The target is a winged helix-turn-helix transcriptional regulator from Treponema parvum, or possibly one domain of it.

Target sequence: MDIEKIYNAFREEIPVFTAFSDDERFKLFLRILQAGETGIHVNAVKALSHLSRPAVSHHLKILKTCGLIDFRKSGTKIYYYVSCKDKFSKLKKNLSILSQGIQDTDLEEIASSDEIKEILGSDK

Starting antibody Fv, with its heavy chain (HC) and light chain (LC) each numbered sequentially: VH: QVHLVQSGAEVKEPGSSVTVSCKASGGDFDDLAVSWVRQAPGQGLEWMGGIEAFPADTTSAQRFQGRVTFTADESTTTVYMDLSSLRSDDTAVYYCARLEISPERPPSSDGYYLMASWGQGTLVTVSS VL: EIVMTQSPATLSLSSGERATLSCRASRSVSNYLAWYQQKPGQAPRLLIYDASKRATGFSARFAGSGSGTEFTLTISSLQSEDSAIYYCQQADLGMRFTFGQGTKVEIK

The predicted pose of the binder on its target:
Amino acid sequence: MDIEKIYNAFREEIPVFTAFSDDERFKLFLRILQAGETGIHVNAVKALSHLSRPAVSHHLKILKTCGLIDFRKSGTKIYYYVSCKDKFSKLKKNLSILSQGIQDTDLEEIASSDEIKEILGSDK
Amino acid sequence: QVHLVQSGAEVKEPGSSVTVSCKASGGDFDDLAVSWVRQAPGQGLEWMGGIEAFPADTTSAQRFQGRVTFTADESTTTVYMDLSSLRSDDTAVYYCARLEISPERPPSSDGYYLMASWGQGTLVTVSS
Amino acid sequence: EIVMTQSPATLSLSSGERATLSCRASRSVSNYLAWYQQKPGQAPRLLIYDASKRATGFSARFAGSGSGTEFTLTISSLQSEDSAIYYCQQADLGMRFTFGQGTKVEIK
């Protein structure tokens, strides 16, 4: 098992976990997902939420920045859609690697390895 | 802090159009939200509308719909206000103002925008 | 649209007096109300937010109060540098704004 590889893979996924850690943000993501491949107009996204319009914009920015949603223009209108199939395929792969590692590995031995000590020291 | 610098004064003919630029320095373009406010000589402040760089959205005051357009240029971190079909009562100082989420409120729930920083203003004179 | 009405239009007072400026909203804006100070030839400057919270750089002589439809800006012990026009503004949660027409404060 390559602990450094597991760490580096999960480090890349931290933004996705952070993005889904807010219940209202996750609800907004699900509403965009429900609109399917045609997407949902920005005004409709903002109107569906009980949050202030700036608060909705804040959540949409987080979802966009981490690659979970994107937008496209159709004429003069902007539509949001879920854009994370590849990202989720990668996440699923990385979780499977960690899950297998947990099942197969003594955590005490991992914590004492030179690879983990180097990673933990360099990351502070 | 964000610093806003606007384009210079302009003299325009009735029926023409004007573009006022507002260059932002400091901060991230994706965090940029700008409101536009005008002030006719001896008059009060009048909100015109604004733009968010992301989620790429604009809002216009109802009285200016059809005449005003807001755009942004990421490469120069500049927002633009275009006002068309100018008339003499459009003579005013035009301000851009950076919008910031209210302090002490969670931005994720009931945060709202405040006009925290203002450009120096741009005088547009419509002569005829 | 929400109409913001300010009174009086002009307030002429002596240095050291208390100035009281009123702002009325045509419907409730909760406490999403700001005040701005504008001196001649300058851009407006954020003074009060959340109806009562003072922006950085303003003296404790400035105090805002009110909620719903009725708001007040008080300037205790008026100073010469306080001579300006003061605007109230509702901040719509939908990112739309309206201003009152302004109250001019003058020192006699």

All structures and binding changes here come from computer modelling, and none has been measured.

The first trial makes two replacements, HC proline 55 to tyrosine and LC glycine 94 to tryptophan. HC Pro55, in CDR-H2, nestles against the target's Val42, Ser57, Leu60 and Tyr80, and its backbone hydrogen-bonds to Tyr80. LC Gly94, in CDR-L3, only grazes target Arg53.

After these replacements, the predicted affinity is lower, and the variant has no reliable placement on the target. Each puts a large aromatic group where a compact residue sat, so crowding is plausible, but either could be responsible. The starting design remains the running best.

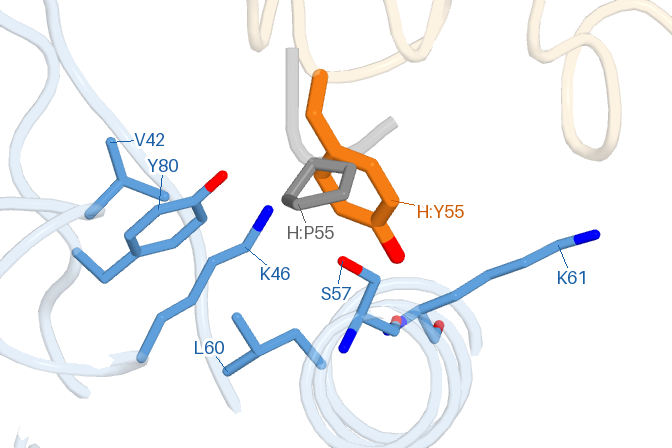
HC proline 55 to tyrosine, overlaid on the earlier pose near target Val42, Ser57, Leu60 and Tyr80, with the old side chain gray, the new one orange and target residues blue. In every panel, a dashed line is a polar contact in that particular model; the description keeps to bonds found in a majority of the models.

Next comes HC aspartate 31 to asparagine. This CDR-H1 residue forms a salt bridge with Lys61 on a target helix.

Against the running best, the predicted advantage goes to the running best, and the variant's position is uncertain. Asparagine keeps the shape of aspartate but drops its charge, which suggests that the salt bridge helps anchor this particular design.

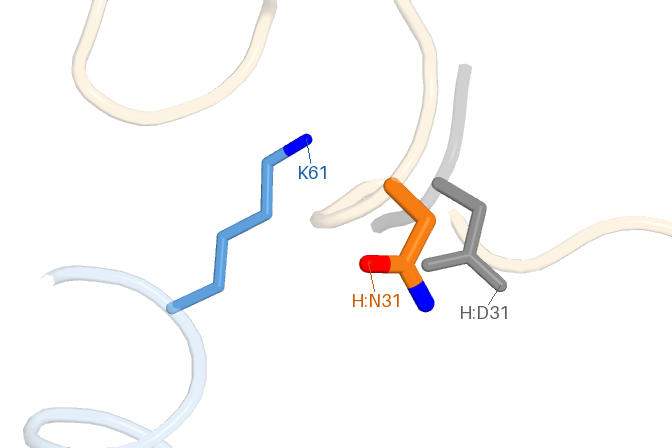
HC aspartate 31 to asparagine, beside target Lys61.

The third trial pairs HC isoleucine 101 to tyrosine with LC leucine 93 to serine. HC Ile101, in CDR-H3, rests on target Pro54. LC Leu93, in CDR-L3, leans on target Ser52 and shares a main-chain hydrogen bond with target Arg53.

With both applied, binding is predicted to go up. HC Tyr101 keeps the Pro54 contact and adds hydrogen bonds to the backbone of target Pro54 and His58. LC Ser93 gives up the Ser52 packing but retains the bond to Arg53, while HC Asp57 now packs against target Lys46. Tyrosine's combination of a flat ring and a hydroxyl may suit this helix, though the credit belongs to the pair. Both are carried forward.

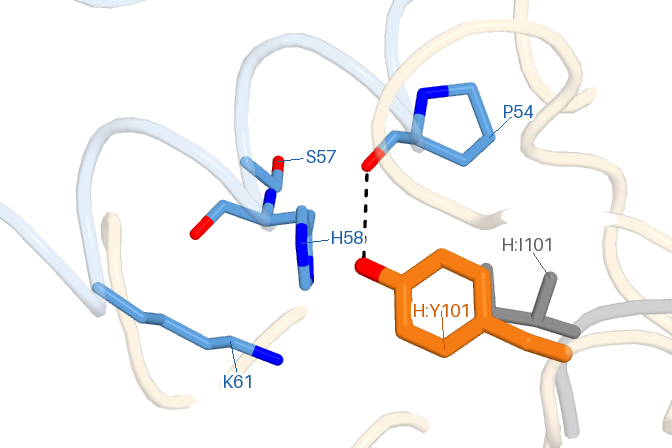
HC isoleucine 101 to tyrosine, with target Pro54, Ser57, His58 and Lys61.

The fourth trial changes HC aspartate 57 to glutamate. From CDR-H2, the aspartate makes salt bridges to target Lys46 and Arg53, and also lies against Lys46.

The predicted result is a large setback, with no dependable binding geometry. Since the charge is unchanged, the likely problem is reach: an extra methylene may push the carboxylate past the spot where it can engage both partners.

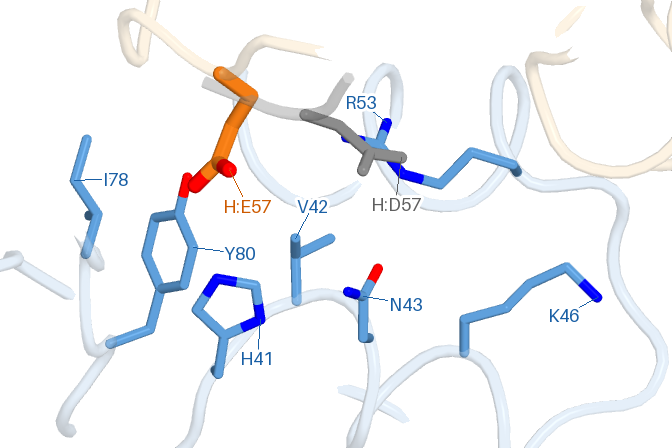
HC aspartate 57 to glutamate, among target Val42, Asn43, Lys46 and Arg53.

The fifth trial combines HC tyrosine 113 to asparagine with LC serine 93 to tryptophan. HC Tyr113, in CDR-H3, presses on target Pro54, and LC Ser93 holds its backbone bond to target Arg53.

The predicted affinity is much lower afterward, and the model cannot settle on how the variant docks. Aromatic rings pack well against proline, so losing the tyrosine may be costly, but the tryptophan could also be too bulky for its site.

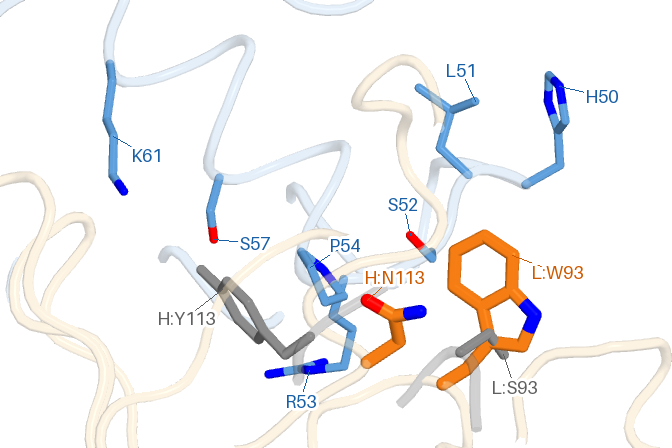
LC serine 93 to tryptophan and HC tyrosine 113 to asparagine, overlaid on the earlier pose near target Ser52, Arg53 and Pro54.

In the sixth trial, HC glycine 111 to leucine accompanies LC serine 93 to aspartate. Both old residues work through their backbones, with HC Gly111 in CDR-H3 hydrogen-bonding to target Ser52 and LC Ser93 to target Arg53.

In modelled binding, the running best has a wide advantage, and no trustworthy complex emerges. Leucine may not fit where glycine approaches the target so closely, or the new aspartate may be poorly accommodated. This trial cannot separate the two.

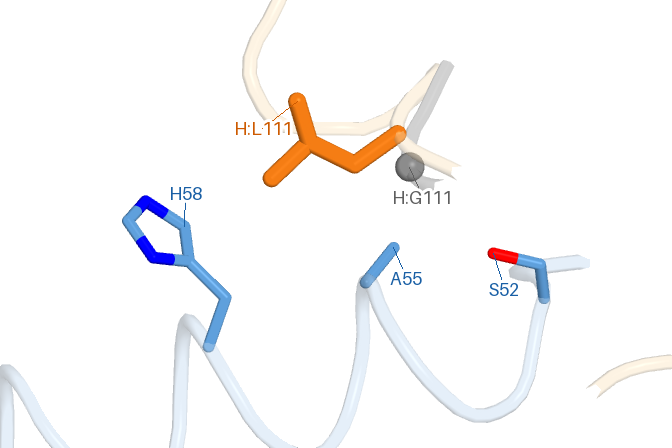
HC glycine 111 to leucine, near target Ser52, Ala55 and His58.

The seventh trial tries HC phenylalanine 54 to aspartate together with HC serine 109 to tyrosine. HC Phe54, in CDR-H2, lies between the target's helical Leu60, Lys61 and Lys64 and its strand residues Phe71 and Tyr80. HC Ser109, in CDR-H3, just brushes target Leu51.

If both are applied, binding is expected to fall sharply, and the docking becomes unreliable. Despite the nearby lysines, the Phe54 site offers a largely greasy surface that a small carboxylate would cover poorly. That is a reasonable explanation, although the tyrosine may contribute too.

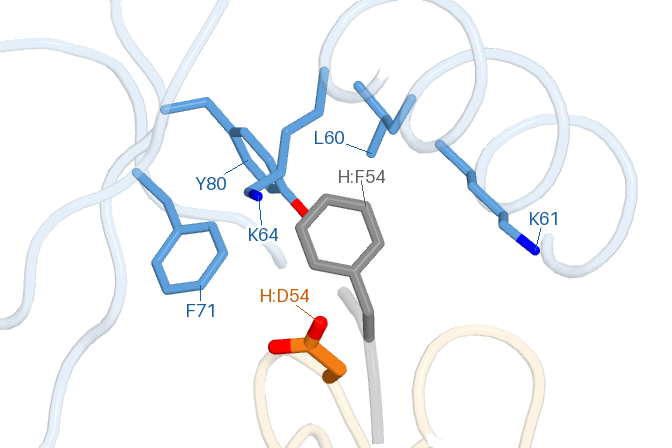
HC phenylalanine 54 to aspartate, surrounded by target Leu60, Lys61, Lys64, Phe71 and Tyr80.

The eighth trial makes a single replacement, HC glycine 111 to arginine, at the residue whose backbone bonds to target Ser52.

This amounts to a major predicted setback, with no convincing fit to the target. Variants with a hydrophobic and a charged side chain here have now both fared badly. The position probably needs glycine's small size or its freedom to adopt unusual backbone angles.

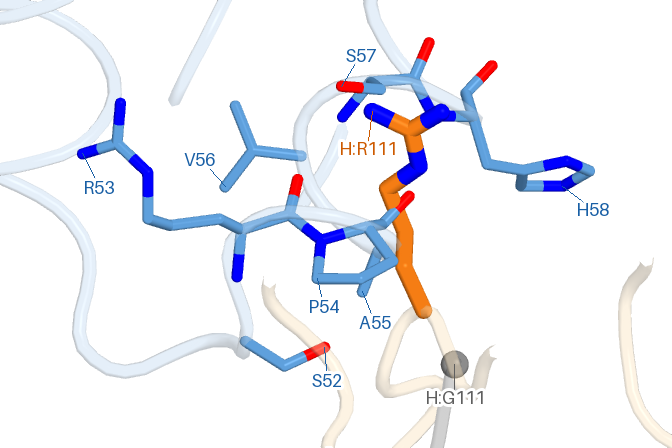
HC glycine 111 to arginine, overlaid on the earlier pose near target Ser52, Pro54, Ala55 and His58.

The ninth trial changes HC proline 107 to serine. The proline sits in CDR-H3 and rests against target His58.

After this replacement, the predicted affinity is much higher, yet the serine makes no lasting contact with the target. HC Tyr101 now packs against target Ala55 and His58, and HC Asp30 gains a salt bridge to target Lys64. Meanwhile, the hydrogen bonds from HC Tyr101 to the target's Pro54 backbone and from the HC Ser108 backbone to target His59 disappear. Removing a rigid proline may let the loop settle more comfortably against the helix. This variant becomes the running best.

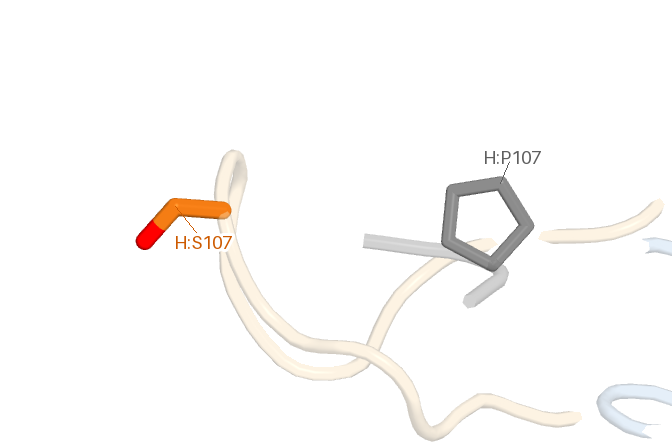
HC proline 107 to serine, with the old binder overlaid on the new pose and no target residue close enough to draw.

The tenth trial returns to HC aspartate 31 to asparagine, now in the updated design. The aspartate still forms its salt bridge with target Lys61.

Compared with the running best, predicted binding is roughly a tie. HC Asn31 packs against Lys61, and HC Pro55 picks up target Phe71 and Ile78. HC Phe54 loses touch with target Leu60 and Lys61, and the HC Asp30 salt bridge goes. The same replacement hurt earlier, so the value of this charge apparently depends on the rest of the interface. The aspartate stays.

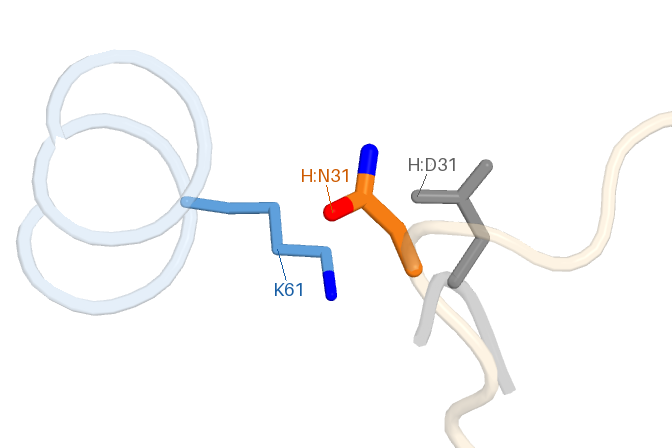
HC aspartate 31 to asparagine in the updated design, next to target Lys61.

The eleventh trial is LC serine 93 to threonine. By now the serine touches target Ser52 as well as bonding to the backbone of target Arg53.

With threonine in place, binding is predicted to stay about flat. The new residue only skims target Ser52, Arg53 and Pro54, and the backbone bond is gone. That bond seems dispensable in this design, and the running best keeps its serine.

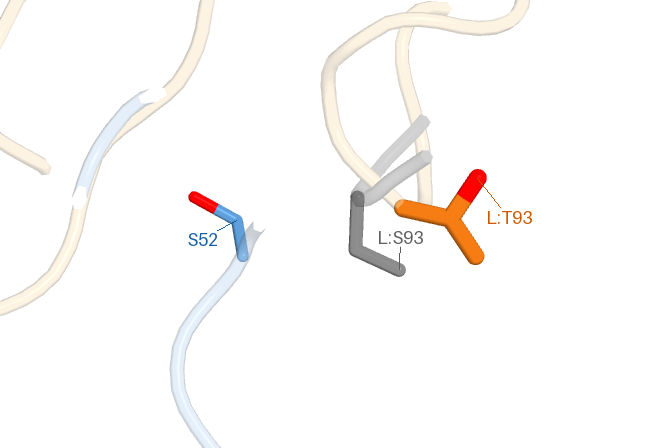
LC serine 93 to threonine, beside target Ser52.

The twelfth trial joins HC aspartate 110 to arginine with LC serine 93 to asparagine. HC Asp110, in CDR-H3, lies against target Leu51 and hydrogen-bonds to both the side chain and backbone of Ser52, in a target loop. LC Ser93 contacts target Ser52 and Arg53.

The prediction for the pair is a large setback. HC Arg110 makes only glancing contact with target Ser52 and Ala55, while LC Asn93 keeps the backbone bond to Arg53 but loses the Ser52 packing. The arginine is the likelier cause, since it cannot accept hydrogen bonds as a carboxylate does, but it is not tested alone.

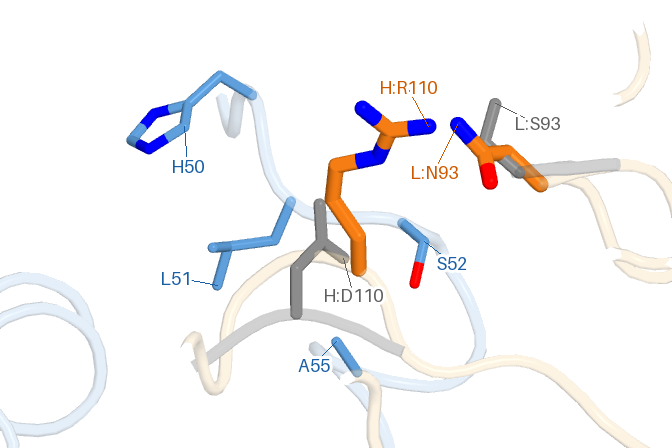
HC aspartate 110 to arginine and LC serine 93 to asparagine, near target His50, Leu51, Ser52 and Ala55.

The thirteenth trial changes LC methionine 95 to aspartate. This CDR-L3 methionine lies against target Arg53 and Pro54.

After the replacement, the predicted affinity is higher. LC Asp95 preserves both contacts and adds a salt bridge to Arg53. Elsewhere, HC Asp57 packs against target Val42, while the HC Asp30 salt bridge and the packing of LC Ser93 on target Ser52 are lost. Giving the arginine another acidic partner without sacrificing this position's packing probably explains the gain, and the replacement is carried forward.

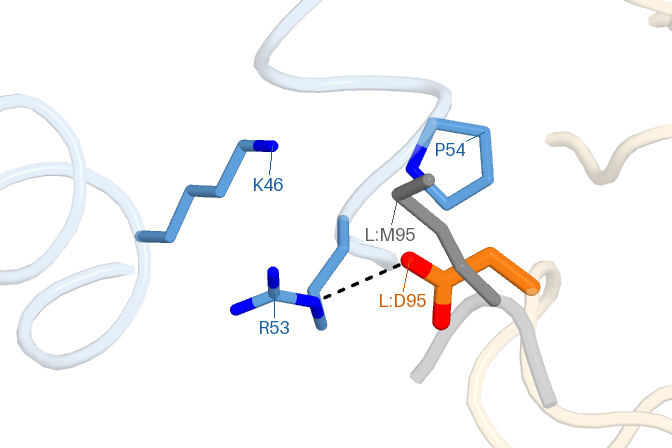
LC methionine 95 to aspartate, with target Lys46, Arg53 and Pro54.

The fourteenth trial is LC lysine 53 to threonine, at a CDR-L2 position with no persistent target contact.

Variant and running best are about tied in predicted binding. The threonine does not engage the target either, so this position likely lies outside the interface. The lysine is retained.

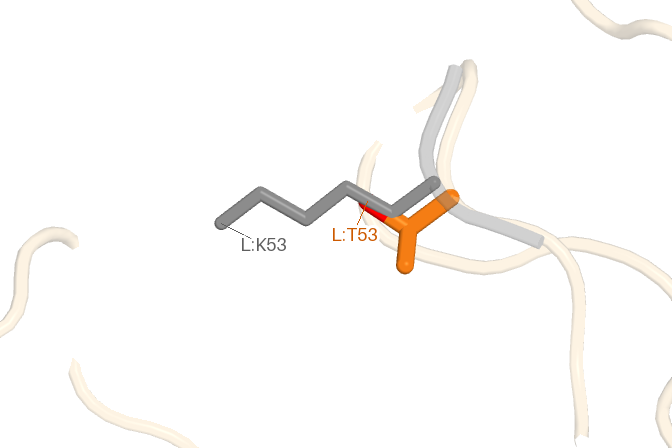
LC lysine 53 to threonine, with no target residue near enough to draw.

The fifteenth trial changes HC glutamate 52 to arginine. The glutamate, in CDR-H2, forms a salt bridge with target Lys46 and a hydrogen bond with target Ser57.

If this is applied, binding is predicted to drop steeply, and the variant finds no well-defined position. Reversing the charge likely turns attraction to Lys46 into repulsion, with a longer side chain to accommodate as well.

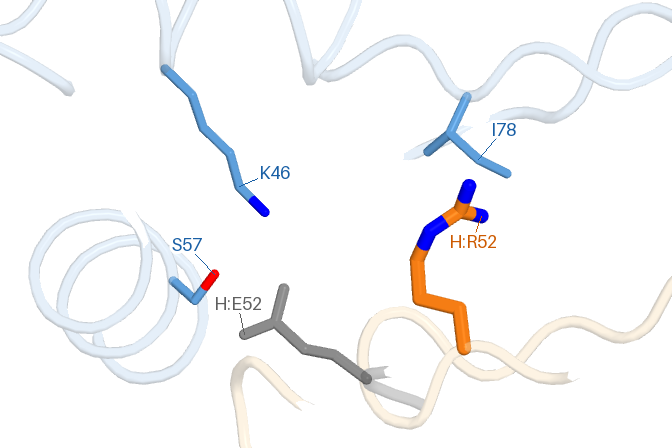
HC glutamate 52 to arginine, near target Lys46, Ser57 and Ile78.

The best design overall comes from the thirteenth trial and carries HC Tyr101, HC Ser107, LC Ser93 and LC Asp95. It is predicted to bind far better than the starting design, though confidence in its modelled interface is only moderate.

Its sequence: VH: QVHLVQSGAEVKEPGSSVTVSCKASGGDFDDLAVSWVRQAPGQGLEWMGGIEAFPADTTSAQRFQGRVTFTADESTTTVYMDLSSLRSDDTAVYYCARLEYSPERPSSSDGYYLMASWGQGTLVTVSS VL: EIVMTQSPATLSLSSGERATLSCRASRSVSNYLAWYQQKPGQAPRLLIYDASKRATGFSARFAGSGSGTEFTLTISSLQSEDSAIYYCQQADSGDRFTFGQGTKVEIK

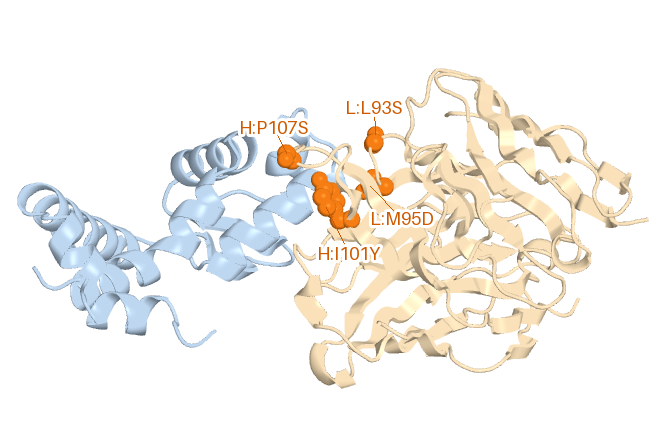
The whole final complex, with the target pale blue, the binder pale orange and the side chains that differ from the start as orange spheres.

Against this target, the predictions favor well-placed acids facing its Lys46 and Arg53: glutamate at HC 52, the shorter aspartate at HC 57 and another aspartate at LC 95. The target surface around Leu60, Phe71 and Tyr80 appears to suit hydrophobic rings, supplied by HC Phe54 and Pro55, while target Pro54 is covered by HC Tyr101 and Tyr113. Target Ser52 takes hydrogen bonds from HC Asp110 and the backbone of HC Gly111, and nearby HC Ser109 reaches target Asp22, Glu24 and His59. Serine is favored over proline at HC 107, and a small serine or threonine works at LC 93.

The clearest things to avoid are a positive charge at HC 52, extra length at HC 57 and bulk at HC 111. Paired replacements also suggest, less firmly, keeping the aromatic rings at HC 54 and 113, the proline at HC 55 and the acid at HC 110.